# Fitting an antibody to a polyketide cyclase family protein

How do you grip a surface where greasy and charged groups sit side by side? This site mixes leucines and aromatic rings with arginines and carboxylates, spread over loops, strands and a little helix. A binder has to cover the nonpolar parts while compensating any polar group it takes away from water.

Our target is an Actinomycetes protein of the polyketide cyclase / dehydrase and lipid transport family, and our binder is an antibody Fv. Every structure and outcome here is a computed prediction, with no experimental check.

The target sequence: MLDLRCELDDAGVNAATSVRTLNGDGIVAWADSLAESFYGWDGLRSWQSLDHDLRIDATHDGRGHVSLRFAIRGPRGYEPEAWEASVVVTLDSGEDMRRLVAELTELVS

The starting antibody: VH: QITLKESGPTLVKPTQTLTLTCTFSGFSLSADGVYISWIRQPPGKALEWLALINGGDNTENNPSLKSRLTVTKDTSKNQVVLTMTNMDPVDTATYYCARIAHSLIIDYWGQGTLVTVSS VL: DIQMTQSPSSLSTSVGDRVTITCRASQGISNYLAWYQQKPGKAPKLLIYEASKLMSGVASRFSGSGSGTDFTFTISSLQPEDVATYFCQQNYDYPATFGQGTKLEIK

Here is the predicted structure of the unmutated complex.
């Protein structure tokens, strides 16, 4: 098991949680598949941690931008009443996405 | 309705390779966060976790068996395949495929298939 | 691997009796513990997760408690349909590991 600390910090949002994963839950391979789809894809591509503490939803505008919605859930025992918070980050489909893959690779290694 | 069913040989000779297929319905491995696991139970003994896989090809084998196990999937057929090499009589067990709800907790099990390893 | 030691190995008691089964982990596992029921010839069924939380549709006579290393599963009043093998599972670390089971019978 690999535990990650996830912090969301954006104007008006500051939230953090601990995210338990099974060796990253394949986040690197998932992110790499997005970077390899340089010209885009239709609809939503999503990744979620083993305990469902962190979800990442990815969309591509077909014009060189990837939008990533990071959603985390607060401390809970799998109860539906836990708080949720999310932020959206927009990345360049080429260089920024390759940098993200490199950073995630470093994080889970 | 969520179902899982194991299929494959029920008798295998020592040193042969076992191939088991899990066919499931009522859910998709293309959904994130969904894992299928293989678990076995030798007669009269505790359950033992063998391997798991998700829709993103994240796989983990039990370290004690890792070189013997391969898990693959065909999401278009709703199938997961376990391959286990160099079978031995001690590998005689009921083999289950199962869905992980979350956090390595299992919410749906197949009916299981008994595999006997004998000369 | 985290070892799960379950006791007793078997138990024979009467309808209406209180049943207690224990499970001990070889290291601290917080509340990452589940209990399953397995009837003869059937697949296991999840009853309890996070040590004490009942799955939807599970009778209220079933309960679980504990944290850390010592956990208890209880049937408050044994019913005839509760004849089964019960086992614990830690979900703290991979591979998840299981207790050897407690075979519950009626006298």
């Amino acid at each position: 098991m690999l535990d990650l600390r996830c912090e969301l910090d954006d104007a008006g949002v500051n939230a953090a949680t601990s995210v338990r994963t099974l060796n990253g839950d394949g986040i690197v391979a998932w992110a790499d598949s997005l970077a390899e789809s340089f010209y885009g894809w239709d609809g939503l591509r999503s990744w979620q941690s083993l305990d469902h503490d962190l979800r990442i939803d990815a969309t591509h505008d077909g014009r060189g931008h990837v939008s990533l919605r990071f959603a985390i859930r607060g401390p809970r025992g799998y109860e539906p009443e836990a708080w949720e918070a999310s932020v959206v980050v927009t990345l360049d489909s080429g260089e920024d996405m390759r940098r993200l893959v490199a950073e995630l690779t470093e994080l889970v290694s | 309705q969520i179902t899982l069913k194991e299929s494959g040989p029920t008798l295998v000779k020592p040193t042969q390779t076992l191939t088991l297929t899990c066919t499931f319905s009522g859910f998709s491995l293309s959904a994130d966060g969904v894992y299928i696991s293989w678990i076995r139970q030798p007669p009269g003994k505790a359950l033992e976790w063998l391997a798991l896989i998700n829709g993103g090809d994240n796989t983990e084998n039990n370290p004690s068996l890792k070189s013997r196990l391969t898990v693959t999937k065909d999401t278009s057929k709703n199938q997961v395949v376990l391959t286990m090499t160099n079978m031995d009589p001690v590998d005689t067990a009921t083999y289950y495929c199962a869905r992980i709800a979350h956090s390595l907790i299992i919410d749906y099990w197949g009916q299981g298939t008994l595999v006997t390893v004998s000369s | 691997d985290i070892q799960m030691t379950q006791s007793p190995s078997s138990l024979s008691t009467s309808v209406g009796d209180r049943v207690t089964i224990t499970c001990r982990a070889s290291q601290g596992i917080s509340n990452y513990l589940a209990w399953y029921q397995q009837k003869p010839g059937k697949a296991p069924k999840l009853l309890i997760y996070e040590a004490s939380k009942l799955m939807s549709g599970v009778a209220s006579r079933f309960s679980g408690s504990g944290s850390g290393t010592d956990f208890t599963f209880t049937i408050s009043s044994l019913q005839p349909e509760d004849v089964a093998t019960y086992f614990c599972q830690q979900n703290y670390d991979y591979p998840a590991t299981f207790g050897q089971g407690t075979k519950l019978e009626i006298k």

Numbering is sequential along each chain, rather than following an antibody scheme. We compare each mutant with the baseline, the best design up to that point.

## The CDR3 loops around target R20

We begin with heavy-chain S103N, which is predicted to diminish binding. Serine hydrogen-bonds to target R20 and D51, and its backbone pairs with that of target L50. Asparagine keeps the bond to R20, but now bonds to D51 through its backbone and loses the pairing with L50. The longer amide probably fits this polar cluster less well, and the serine stays.

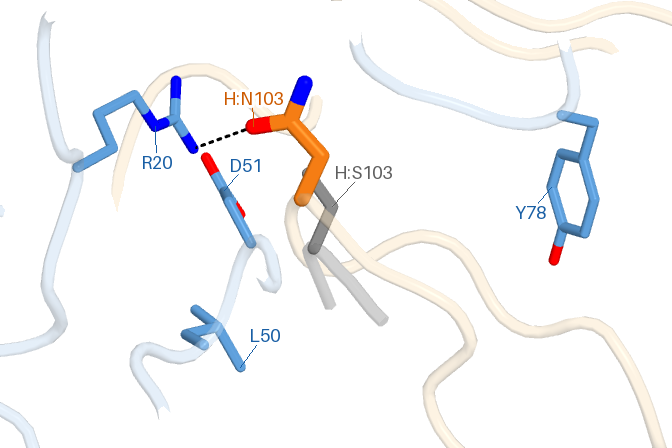
Heavy-chain S103N, with the old side chain in gray, the new one in orange, and target R20, L50, D51 and Y78 in blue. These views use one predicted model apiece and draw its polar contacts as dashes; the discussion ignores those that don't recur across predictions.

Light-chain N91P leaves predicted binding about where it was. This position hydrogen-bonds to target R20 through its backbone, and proline does so too, which may explain the tolerance. Elsewhere, heavy-chain D32 slips off target S46 and W47. We keep the starting design.

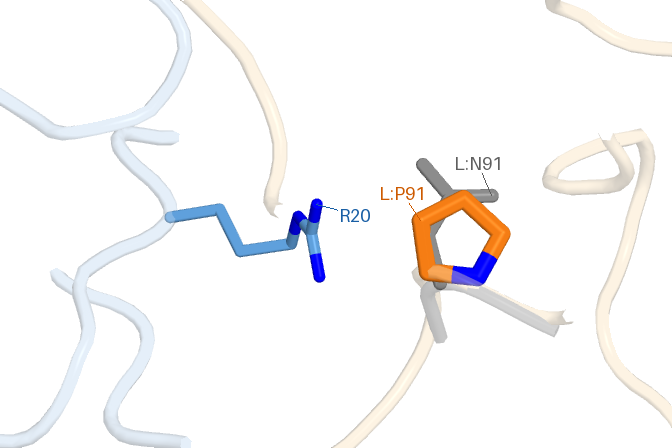
Light-chain N91P beside target R20.

## The heavy-chain loops facing the tryptophans

With heavy-chain G33Y, predicted binding is essentially unchanged. Glycine only grazes target Q48 and H52, whereas tyrosine lies against target W30, S46 and W47 and hydrogen-bonds to W30 and the S46 backbone. But its neighbor, heavy-chain D32, loses S46 and W47. One residue seems to take over another's place for no net gain, so the baseline holds.

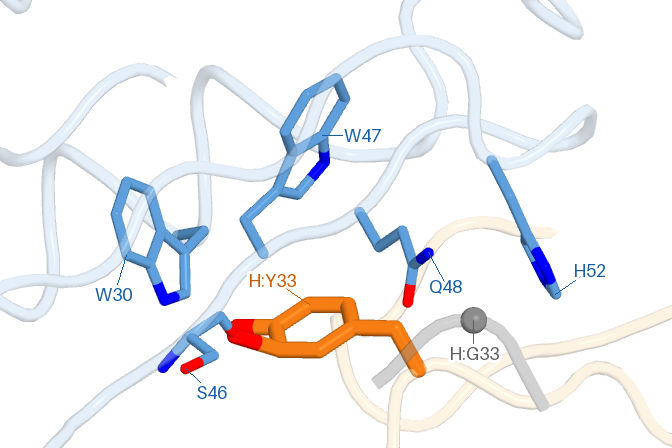
Heavy-chain G33Y with target W30, S46, W47, Q48 and H52.

Now take heavy-chain G56N, which is predicted to boost binding greatly. Glycine at this CDR-H2 position has no lasting contact with the target, while asparagine rests against target G26 and W30. A target glycine leaves its backbone open to approach, and a compact, flat amide plausibly fills the space between it and the indole ring. This mutant becomes the baseline.

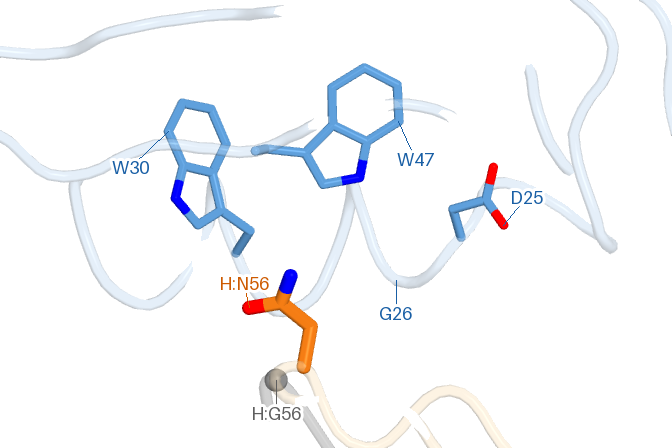
Heavy-chain G56N with target D25, G26, W30 and W47.

## Around the rim of the site

Light-chain E50Q, in CDR-L2, is predicted to boost binding. Glutamate forms a salt bridge with target R76, whereas glutamine merely brushes target R76, Y78 and E79. Why would giving up a salt bridge help? Perhaps a carboxylate is costly to desolvate here, or sits poorly near the acidic E79.

CDR-H3 also adjusts: heavy-chain H102 releases target D51, heavy-chain S103 bonds to D51 through its backbone instead of its side chain, and heavy-chain L104 reaches target M1. The contacts do not settle the cause, but we carry the glutamine forward.

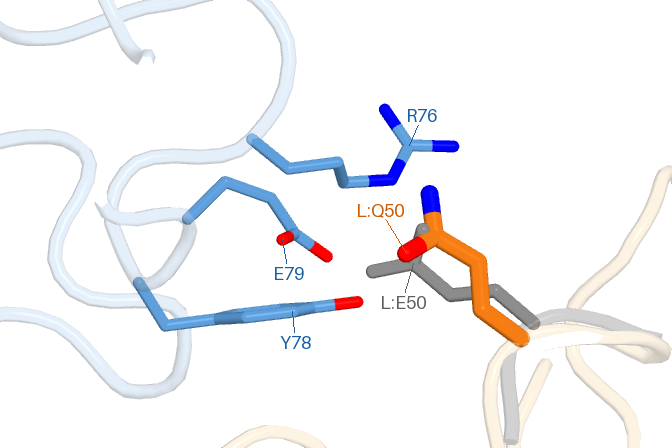
Light-chain E50Q near target R76, Y78 and E79.

Light-chain Y94R makes no appreciable difference to predicted binding. Both side chains lean on target L22 from CDR-L3, with arginine's methylenes presumably standing in for the ring. Heavy-chain E60 loses its own contact with L22, and the new charge finds no salt bridge. The baseline keeps its tyrosine.

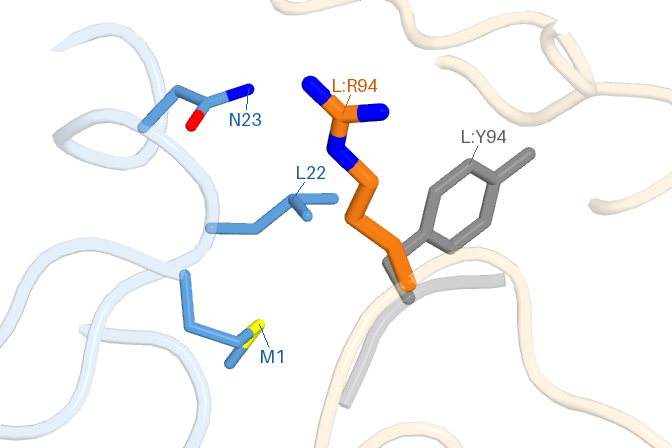
Light-chain Y94R with target M1, L22 and N23.

For heavy-chain G33R, the prediction is diminished binding. Where glycine just skims target Q48, arginine stretches along target S46, W47 and Q48, and heavy-chain D32 loses S46 and Q48. In CDR-H3, heavy-chain H102 gains contact with target D51 and G77, while heavy-chain S103 loses its backbone bond to D51. The added packing apparently fails to repay the disturbance, so we keep glycine.

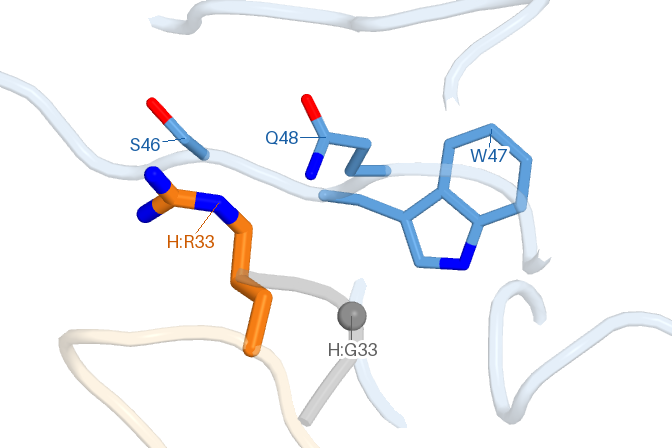
Heavy-chain G33R with target S46, W47 and Q48.

## The target's L50 to H52 loop and its surroundings

Heavy-chain L104A together with light-chain Q50G is predicted to boost binding. Leucine touches target M1 and L50; alanine keeps L50 and adds a backbone hydrogen bond to target D51. The light-chain glycine gives up glutamine's faint contacts.

Look at the surrounding backbone. Heavy-chain S103 now pairs with the main chain of target D51, and the backbones of heavy-chain D32 and G33 bond to target Q48 and H52, respectively. Some packing by heavy-chain D32 and E60 is lost. Trimming side chains may let the loops settle into better hydrogen-bonding positions, although we cannot divide the credit between the substitutions. Both enter the baseline.

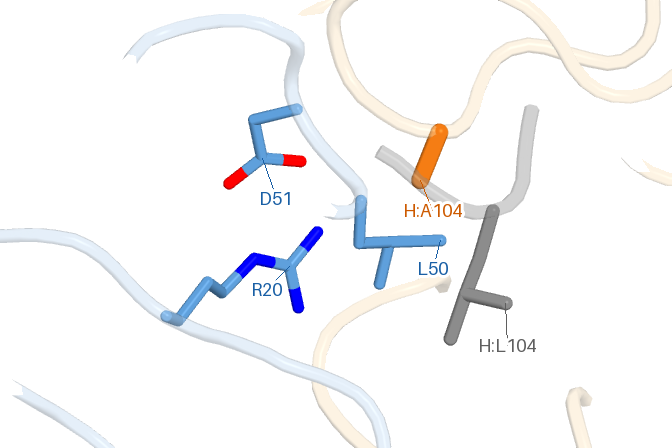
Heavy-chain L104A with target R20, L50 and D51, the old binder laid onto the new pose.

Combine heavy-chain N56G with light-chain Y32R, and binding is predicted to diminish sharply. Glycine gives up target G26 and W30 and hardly reaches target A29. In CDR-L1, tyrosine lies against target R20; arginine does too and adds a salt bridge to target D51, but it brings two positive charges together. The backbone bonds of heavy-chain D32, G33 and S103 also go. The earlier G56N result suggests that removing asparagine is costly, and repulsion may add to that. Neither substitution is kept.

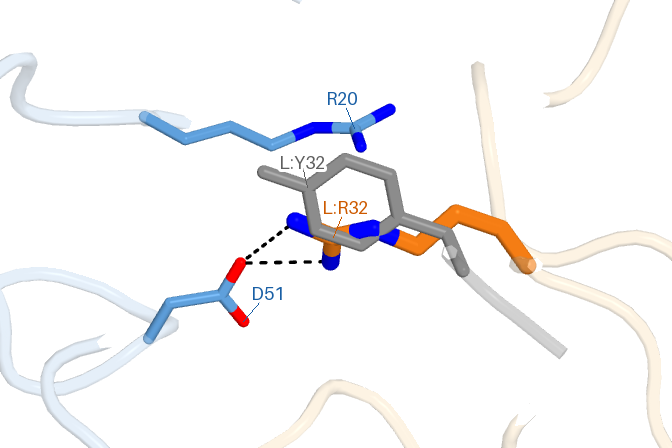
Light-chain Y32R with target R20 and D51.

The light-chain pair N31D and Y92D is predicted to diminish binding. Position 31, previously without a stable partner, gains a salt bridge to target R76. Position 92 loses its backbone bond to target R20 and is left grazing R20 and M1. Although heavy-chain S103 picks up target Y78, CDR-H1 loses its backbone bonds and heavy-chain N56 leaves target W30. These losses seem to outweigh the new ion pair, whichever substitution causes them, and the baseline stands.

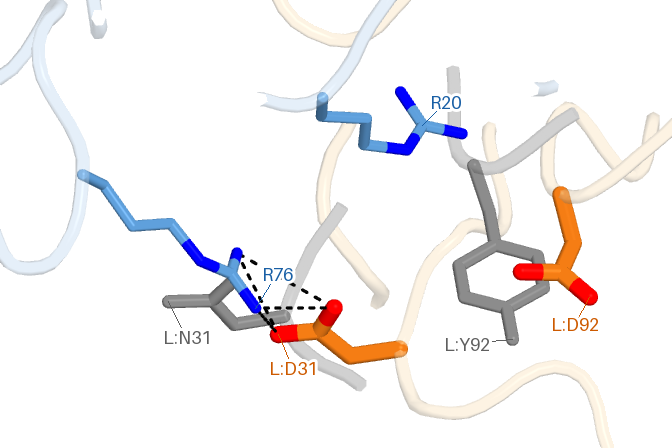
Light-chain Y92D and N31D with target R20 and R76.

What about heavy-chain L52F with heavy-chain A104I? This mutant is predicted to diminish binding. Phenylalanine meets target L22, just as leucine does. Isoleucine adds target M1 and L22 to alanine's contact with L50, but loses the backbone bond to target D51. Heavy-chain G33 and S103 lose their backbone bonds too, while side-chain contacts appear, including a salt bridge from heavy-chain D32 to target R55. Extra bulk at either position may unseat the loops, and we retain the smaller residues.

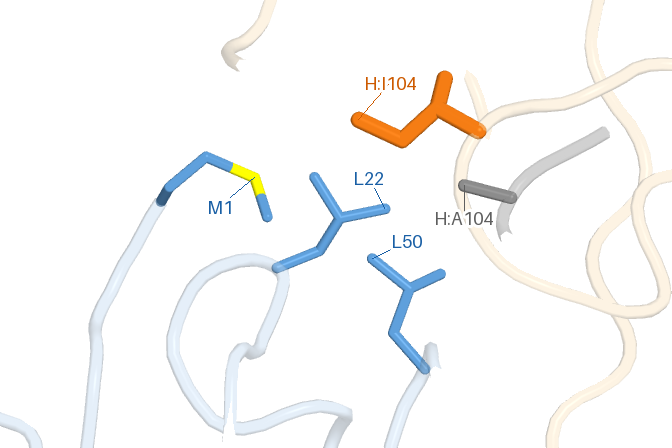
Heavy-chain A104I with target M1, L22 and L50, the old binder superimposed on the new pose.

## The CDR1 loops and CDR-H2

Heavy-chain G33N plus light-chain Y32S is predicted to diminish binding greatly. Asparagine hydrogen-bonds to the backbone of target Q48 and S49, replacing glycine's backbone bond to target H52. Serine scarcely reaches target R20, so that arginine loses an aromatic partner well suited to its flat, charged group. Heavy-chain D32 also loses its bond to Q48, and heavy-chain N56 leaves target W30. Either substitution could be responsible, and neither goes forward.

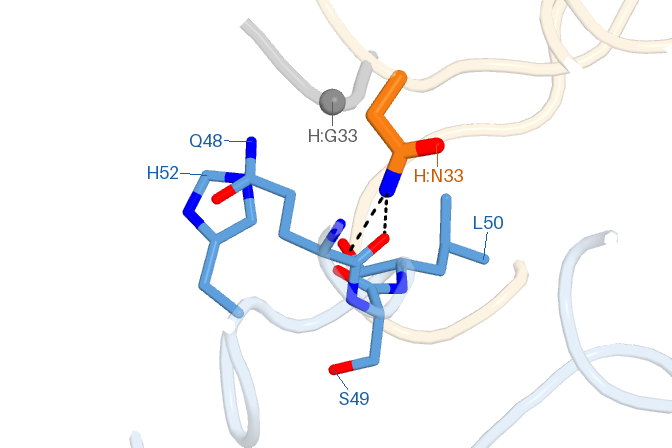
Heavy-chain G33N with target Q48, S49, L50 and H52.

Predicted binding diminishes steeply with heavy-chain N58G. Asparagine hydrogen-bonds to the backbone of target L22 and sits against target D25, while glycine makes only glancing contact with D25 and G26. The backbone bonds of heavy-chain D32, G33 and S103 disappear as well. Since this is a single substitution, it suggests that the amide helps position the binder well beyond its own loop. The asparagine stays.

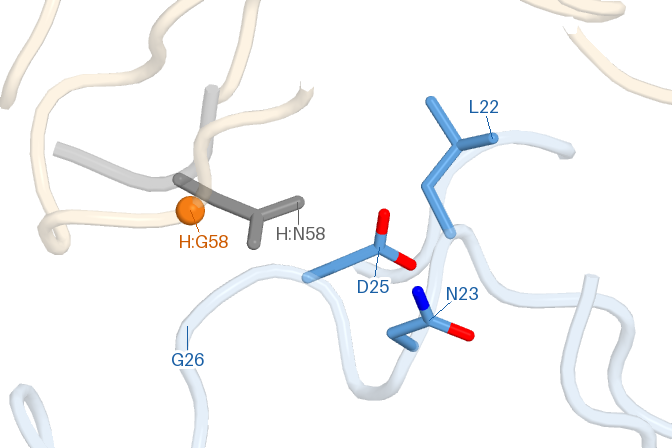
Heavy-chain N58G with target L22, N23, D25 and G26.

Heavy-chain D32W is predicted to diminish binding by a wide margin. The indole spreads over target S46, W47 and Q48, but the backbone bond that aspartate makes to Q48 is lost, along with those of heavy-chain G33 and S103. CDR-H3 rearranges against target Y78. The large ring seems to be accommodated only by shifting the binder, and we keep the aspartate.

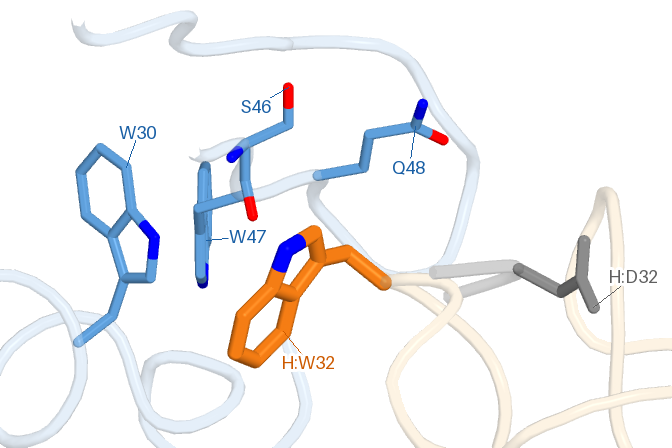
Heavy-chain D32W with target W30, S46, W47 and Q48, the old binder overlaid on the new pose.

With heavy-chain G33T, binding is predicted to diminish. Threonine hydrogen-bonds to target Q48 and contacts Q48 and L50, at the price of glycine's backbone bond to target H52. Heavy-chain D32, S103 and A104 lose their backbone bonds too. Even a small branched side chain appears to disturb this arrangement, so the baseline is unchanged.

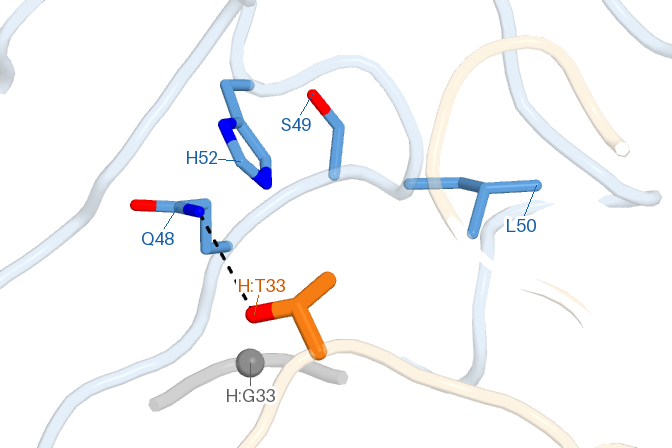
Heavy-chain G33T with target Q48, S49, L50 and H52.

## The interface as a whole

The top-ranked variant in this series differs from the start by heavy-chain G56N, heavy-chain L104A and light-chain E50G. It is predicted to bind far better than the starting antibody, and its interface is modelled with confidence.

Its sequence: VH: QITLKESGPTLVKPTQTLTLTCTFSGFSLSADGVYISWIRQPPGKALEWLALINGNDNTENNPSLKSRLTVTKDTSKNQVVLTMTNMDPVDTATYYCARIAHSAIIDYWGQGTLVTVSS VL: DIQMTQSPSSLSTSVGDRVTITCRASQGISNYLAWYQQKPGKAPKLLIYGASKLMSGVASRFSGSGSGTDFTFTISSLQPEDVATYFCQQNYDYPATFGQGTKLEIK

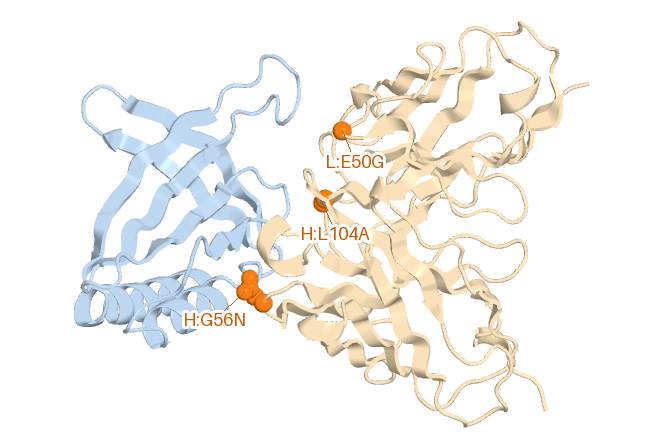
The whole final complex, with the target in pale blue, the binder in pale orange and the side chains that differ from the start as orange spheres.

So what does this target want? The predictions most clearly favor compact amides in CDR-H2: heavy-chain N56 against target G26 and W30, and heavy-chain N58 bonded to the backbone of target L22. Heavy-chain Y35 and L52 and light-chain Y94 surround that leucine, although arginine serves about as well at light-chain 94.

From target Q48 to H52, the predictions favor backbone hydrogen bonds from small residues: heavy-chain D32, G33, S103 and A104. Nothing tried at heavy-chain 33 improves on glycine, and only tyrosine matches it, in the starting design. Near target R76 and E79, an uncharged light-chain residue 50 is preferred to glutamate. Target R20 is held by the ring of light-chain Y32 and the backbones of light-chain N91 and Y92, though the case for those tyrosines, as for heavy-chain A104, rests on double mutants.

The predictions argue against stripping the CDR-H2 amides, adding bulk that displaces backbone bonds, or counting on a new salt bridge to cover such losses. On this surface, they favor filling the gap beside target W30 while leaving room for the antibody's backbone to come close.